# Substitutions in a nanobody against an SMI1/KNR4 family protein

The target is an SMI1/KNR4 family protein from Enterobacteriaceae, or possibly one domain of it. The binder is a 115-residue nanobody.

Target sequence: MDKLDLINAFKKLNIPENTYSIDEVNNETLCLIMENGKWIVFYSEKGGRTDPEYFDDEESACKAFLYEVQDMLNHL

Starting nanobody: QLQLVESGGGLVQAGGSMRLSCAASRNDGIRVMGWHRQAPGKQRELVAKIVGGSPLYADSVKGRFTISRDNTKNTVYLQMNSLKVEDTAVYYCAAYDGRTREYYWGQGTQVTVSS

A model of the two together, with the target as the first chain:
Amino acid sequence: MDKLDLINAFKKLNIPENTYSIDEVNNETLCLIMENGKWIVFYSEKGGRTDPEYFDDEESACKAFLYEVQDMLNHL
Amino acid sequence: QLQLVESGGGLVQAGGSMRLSCAASRNDGIRVMGWHRQAPGKQRELVAKIVGGSPLYADSVKGRFTISRDNTKNTVYLQMNSLKVEDTAVYYCAAYDGRTREYYWGQGTQVTVSS
Repeated sequence: MDKLDLINAFKKLNIPENTYSIDEVNNETLCLIMENGKWIVFYSEKGGRTDPEYFDDEESACKAFLYEVQDMLNHL
Repeated sequence: QLQLVESGGGLVQAGGSMRLSCAASRNDGIRVMGWHRQAPGKQRELVAKIVGGSPLYADSVKGRFTISRDNTKNTVYLQMNSLKVEDTAVYYCAAYDGRTREYYWGQGTQVTVSS
């Protein structure tokens, strides 16, 4: 899974675009970025990063991000 | 531990408005906050939630209810307009902690809409 596959999955699942950020950091979203050779998945809040997870490759990061965004939407 | 305290419930006439508030004892790691309601003899149902920064609504309240959160993220509000007798229920504040994957519920506040 690469970023294109991820974006297509979000469209197919009707994921609200303002719940996640790819290659950018918007407050109160789950974020996927690449920084210093590492892929990072985290939640952005209060100008900080919470629950960061680090990945060596795009595939692992995209799979984790797809899961985390869907998980967030399916609660409550 | 996270504590949720609801306020603002009470008696209101049909067509009226009411604002519910829910104060959270913390907000770090809290990714989803919202409101559910339970009318007598019915199952608890989602009313509205904020997922990250995005509000989502049940079809039955869309256009009449607005969920919002203050700048500190400690308080979530439910503005209820054009109230109907069918909106009579106990309203529960709820939160999901993404770090511990735990759900938290308030004690509930009664909203009674009279004709």

The target's site includes a strand surface bearing Glu28, Tyr43, Glu45 and Thr50, a loop bearing Pro16, Asn18 and Thr19, and a helix that presents Asp71, Met72 and Leu73 before the chain ends in His75 and Leu76. The nanobody meets it with its three binding loops, CDR1 to CDR3, and some framework residues. Numbering is sequential along each chain and follows no antibody scheme. All structures and binding outcomes here are computed predictions, not measurements. Each mutant is built on and compared with the working design, the best one so far.

1. The G53N mutant is predicted to bind the target more avidly than the starting design. In CDR2, Gly53 makes a backbone-to-backbone hydrogen bond with target Glu28, whereas Asn53 packs against that residue. The added side-chain contact may be worth more than the bond it replaces. This mutant becomes the working design.

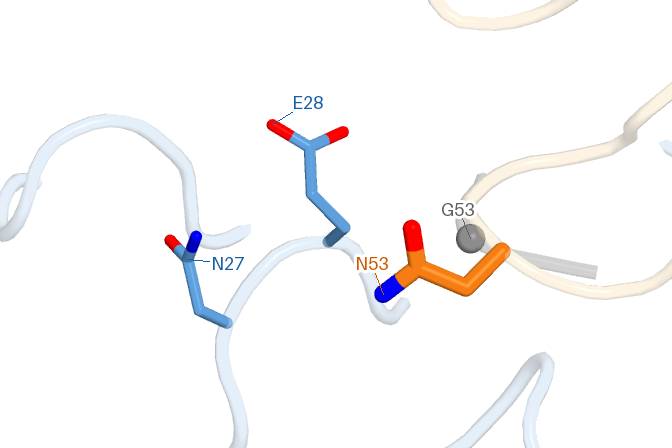
G53N beside target Asn27 and Glu28, with the old side chain gray, the new one orange and target residues blue. These views use one predicted model apiece and draw its polar contacts as dashes; the text goes by what most predictions agree on, which may be fewer bonds.

2. If G52I is made, predicted binding is comparable. Gly52 in CDR2 only grazes the target, while isoleucine rests against target Thr19, Tyr43 and Met72. However, CDR1 loses hydrogen bonds to target Glu45 and Lys46, so accommodating the branched side chain may cost as much as its packing earns. Glycine stays.

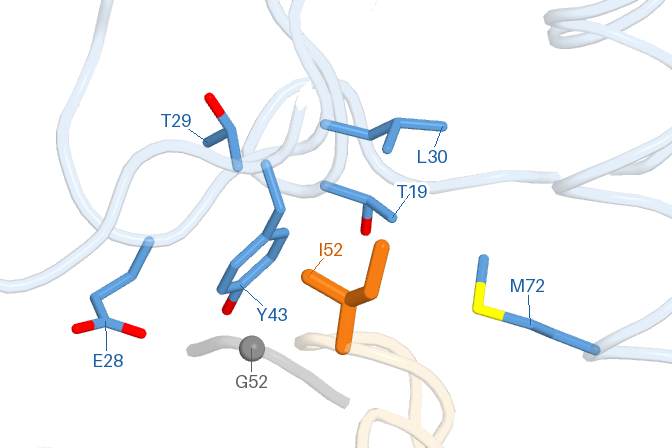
G52I among target Thr19, Glu28, Tyr43 and Met72.

3. S54A is predicted to favor complex formation. In the working design, CDR2 Ser54 hydrogen-bonds to target Asn18; alanine instead lies against target Pro16. A methyl group plausibly suits the nonpolar proline ring, and it has no hydroxyl to pull out of water. The substitution is carried forward.

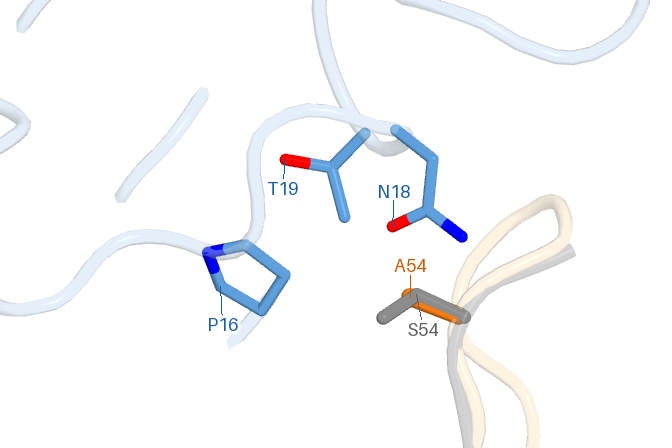
S54A near target Pro16, Asn18 and Thr19.

4. The K49Y mutant is expected to bind far less avidly than the working design. CDR2 Lys49 donates hydrogen bonds to the backbone of target Leu73 and His75 and packs against Leu76. The mutant cannot be placed reliably on the target, so its contacts are unknown. A likely cause is the loss of the ammonium group, which suits the exposed carbonyls at a helix end. Lysine is retained.

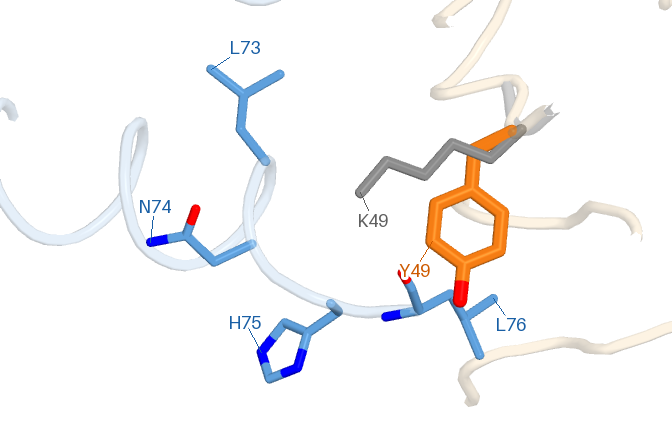
K49Y laid onto the earlier design's pose, beside target Leu73, Asn74, His75 and Leu76.

5. With Y96Q, modelled binding is about the same. In CDR3, both tyrosine and glutamine lie against target His75 and Leu76, and the hydrogen bond moves from His75 to the Leu76 backbone. An aromatic ring therefore seems dispensable if another side chain supplies packing and a polar tip. The working design is unchanged.

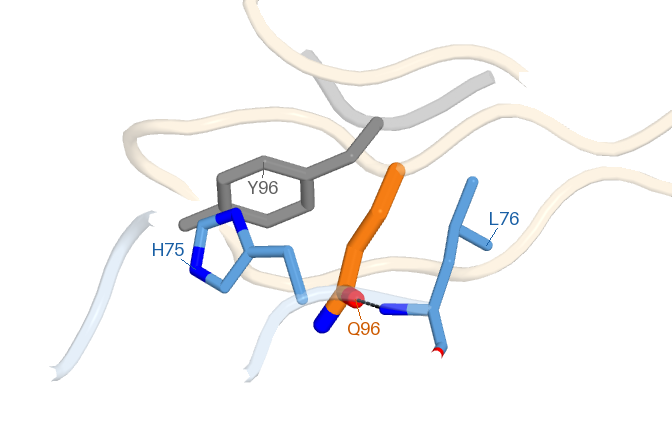
Y96Q beside target His75 and Leu76.

6. A94L/A95D is predicted to disfavor complex formation. In CDR3, position 94 still packs against target Leu76 and position 95 still only brushes it, but binder Tyr96 loses its hydrogen bond to target His75 and its packing on Leu76. Either added bulk or a new negative charge could unsettle the loop, and the pair cannot separate these effects. Neither is kept.

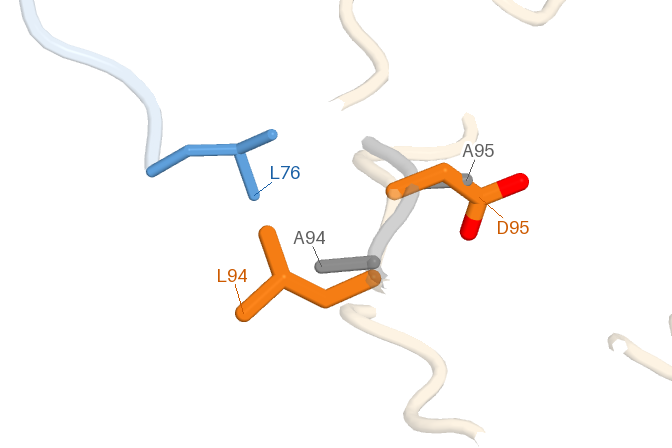
A94L/A95D near target Leu76.

7. The R31S/K49L mutant is predicted to bind far less avidly. CDR1 Arg31 lies across target Tyr43 and Met72 and forms a salt bridge with Asp51, while binder Lys49 holds the end of the target helix. No dependable bound arrangement emerges for the mutant. Serine and leucine each remove a positive charge facing an acidic target, so either or both may be responsible. The pair is discarded.

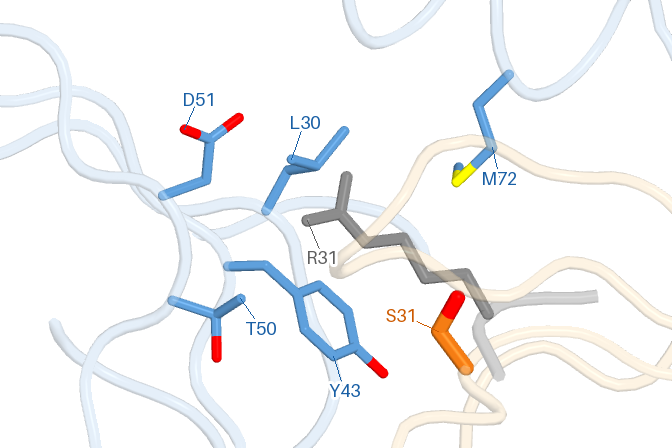
R31S among target Tyr43, Thr50, Asp51 and Met72.

8. If K49R is made, computed binding is much poorer. Arginine keeps the charge and hydrogen-bonds to the backbone of target Leu73 and Leu76, where lysine reaches Leu73 and His75. Elsewhere in CDR2, Val51 leaves target Met72 and Ala54 leaves target Pro16, although some new contacts form. Together with K49Y, this suggests that the site needs lysine's slim shape as well as its charge. Lys49 stays.

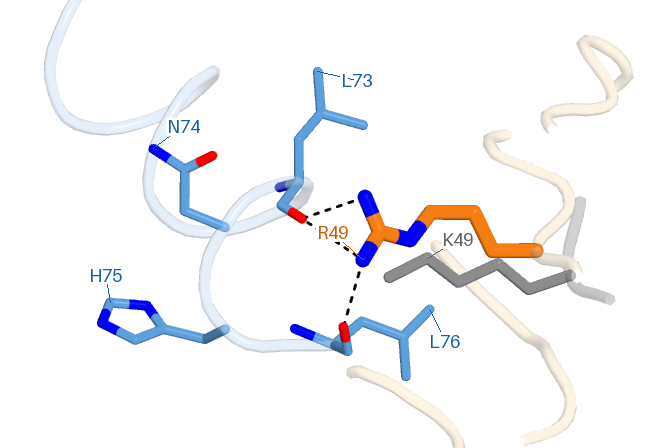
K49R beside target Leu73, Asn74, His75 and Leu76.

9. D28R is expected to leave complex formation essentially unaffected. CDR1 Asp28 hardly reaches target Glu45, and arginine only skims Glu45 and Thr50. A charge reversal near a glutamate could help in principle, but this position is probably too peripheral to matter. It is not adopted.

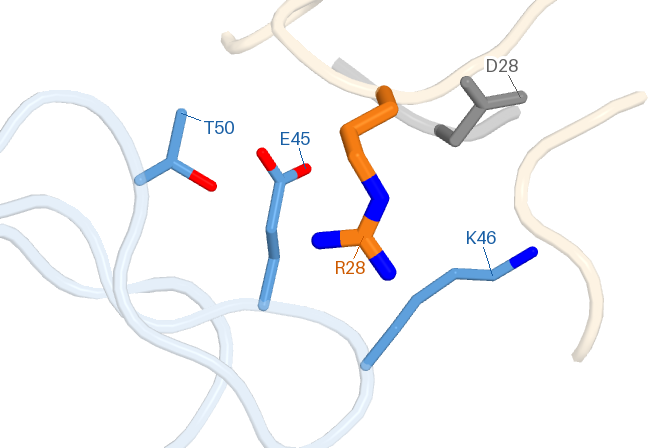
D28R near target Glu45, Lys46 and Thr50.

10. The G52A/Y103S mutant is predicted to bind far more avidly than the working design. CDR2 Ala52 packs against target Thr19, Tyr43 and Met72, where glycine offers almost nothing. CDR3 Ser103 gives up tyrosine's hydrogen bond to target His75 and most of its contact with His75 and Leu76. Meanwhile, binder Lys49 gains a hydrogen bond to the target Leu76 backbone, and binder Arg31 a salt bridge to target Glu68. The methyl may fill a small gap while serine makes room for the target's tail, but this mutant cannot divide the credit. Both are carried forward.

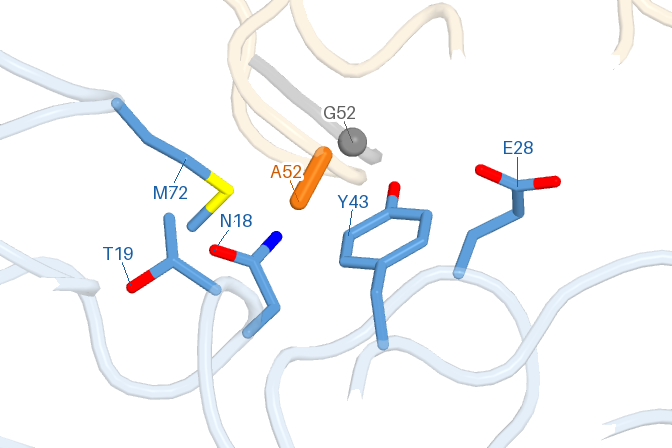
G52A among target Thr19, Glu28, Tyr43 and Met72.

11. With I30Y, binding is expected to be poorer. CDR1 Ile30 has only glancing contact with the target, and tyrosine makes none that persists. Neighboring Gly29 loses its backbone hydrogen bond to target Glu45, which suggests an indirect effect on the shape of the loop. Isoleucine is retained.

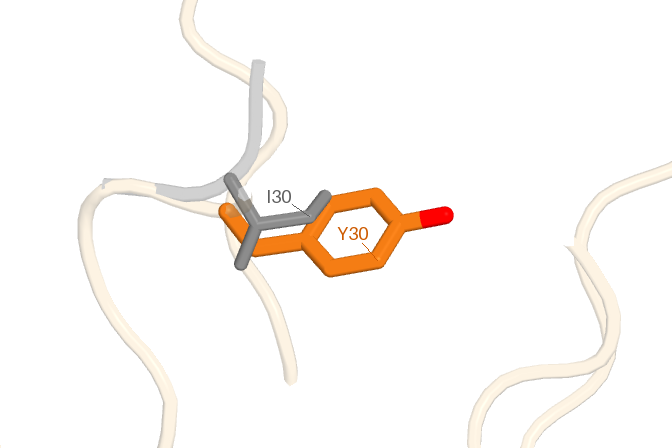
I30Y, with no target residue close enough to be drawn.

12. N27V/A94Y is predicted to strongly disfavor complex formation. In CDR1, valine cannot make the hydrogen bond that Asn27 forms with target Lys46. In CDR3, Tyr94 keeps alanine's packing on target Leu76 and adds a hydrogen bond to its backbone, but binder Val32 and Lys49 lose their hold on that leucine. The ring may crowd them out, though the CDR1 loss could also contribute. Both are dropped.

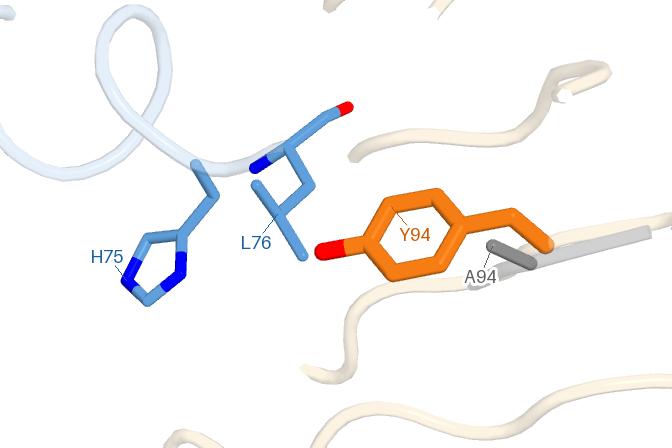
A94Y beside target His75 and Leu76.

13. The A54R/R99F mutant is computed to bind far less avidly. CDR2 position 54 still touches target Pro16, and CDR3 position 99 still touches target Thr50 and Asp51, so the direct contacts explain little. Binder Ala52 does lose its packing on target Tyr43 and Met72. A displaced CDR2, the loss of positive charge near target Asp51, or both could be the cause. The working design stands.

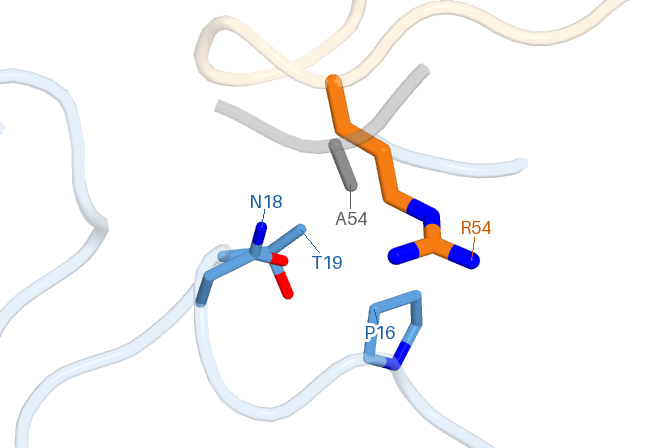
A54R near target Pro16, Asn18 and Thr19.

14. If N53H is made, predicted binding is poorer. By now, CDR2 Asn53 contacts target Asn18 and hydrogen-bonds to the backbone of Asn27 and Glu28. Histidine preserves most of this but loses the bond to Glu28, and binder Ala52 slips off target Tyr43. The ring may be too large to sit so close to the target backbone. Asparagine stays.

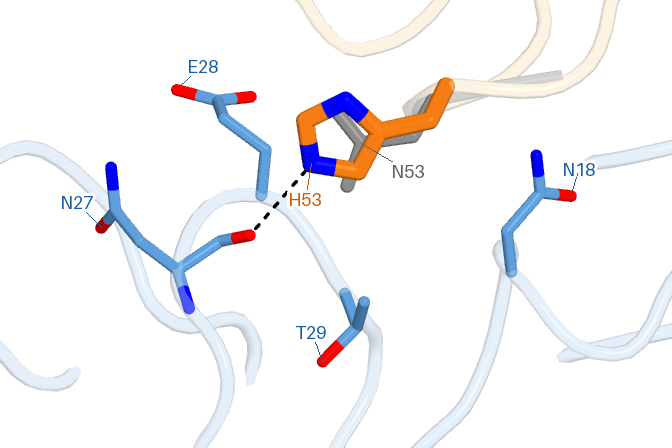
N53H among target Asn18, Asn27, Glu28 and Thr29.

15. G29H/N53S is predicted to favor complex formation. CDR1 His29 keeps glycine's backbone hydrogen bond to target Glu45, while adding packing on Thr50 and a hydrogen bond to Asp51. CDR2 Ser53 gives up asparagine's bond to target Asn27 but pairs backbone to backbone with Asn18 and Glu28. Histidine may extend the interface and serine may let its loop settle closer, although neither is tested alone. Both enter the working design.

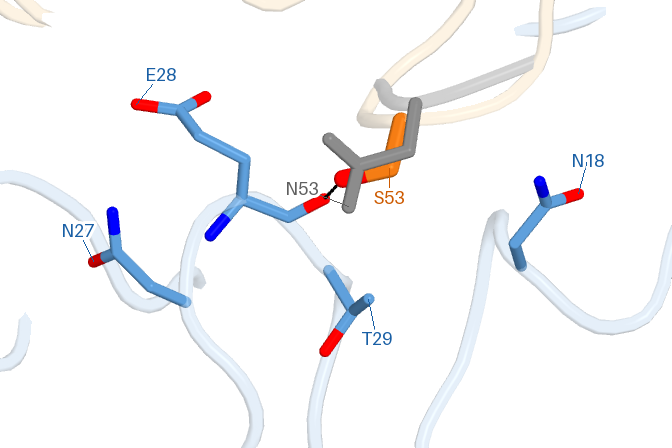
N53S among target Asn18, Asn27, Glu28 and Thr29.

16. The A52G mutant is expected to bind less avidly than the working design. Removing the methyl reduces the packing on target Thr19, Tyr43 and Met72 to faint contact at most, and binder Ser53 loses its backbone pairing with target Asn18. This reversal isolates a contribution from Ala52 in the present design. Since isoleucine earlier brings no net gain over glycine, the space seems best suited to a small side chain. Alanine is kept.

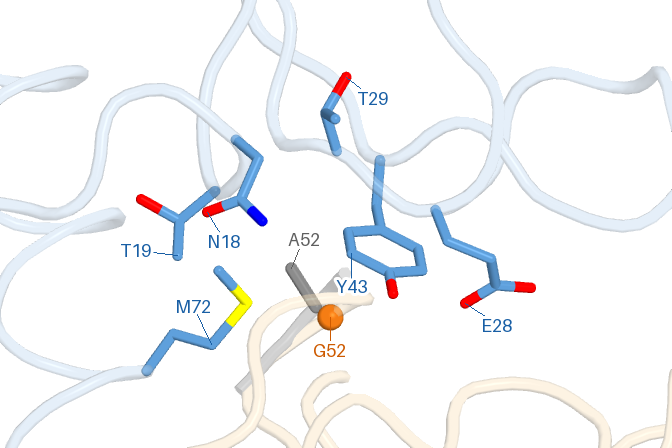
A52G among target Asn18, Thr19, Tyr43 and Met72.

The best design overall is mutant 15, which carries G29H/G52A/G53S/S54A/Y103S relative to the start. It is predicted to bind far better than the starting nanobody, and its interface is modelled with confidence.

Final nanobody: QLQLVESGGGLVQAGGSMRLSCAASRNDHIRVMGWHRQAPGKQRELVAKIVASAPLYADSVKGRFTISRDNTKNTVYLQMNSLKVEDTAVYYCAAYDGRTRESYWGQGTQVTVSS

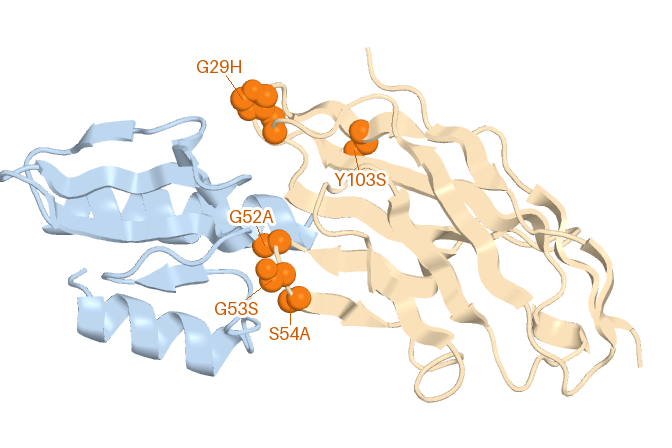
The whole final complex, with the target pale blue, the binder pale orange and the side chains that differ from the start as orange spheres.

The predictions favor a binder that holds the end of the target's last helix with Lys49 and surrounds target Leu76 with Val32, His36, Ala94, Tyr96 and Trp105. Glutamine also serves at position 96, and position 103 does not need tyrosine. In CDR2, they favor compact side chains: nonpolar Val51 and Ala52 against the patch around target Met72, a modest polar residue such as serine or asparagine at 53, and Ala54 against target Pro16. The target's acidic residues are met by binder His29, Arg31, Lys73 and Arg101, although none of these is tested alone.

The predictions argue most clearly against replacing Lys49, even with arginine. They also disfavor tyrosine at binder position 30, histidine at 53 and a return to glycine at 52. Bulky residues at 54 and 94 deserve caution, though that evidence comes only from paired substitutions. On this surface, a larger side chain often disturbs its neighbors' contacts, so each new contact has to be weighed against those it displaces.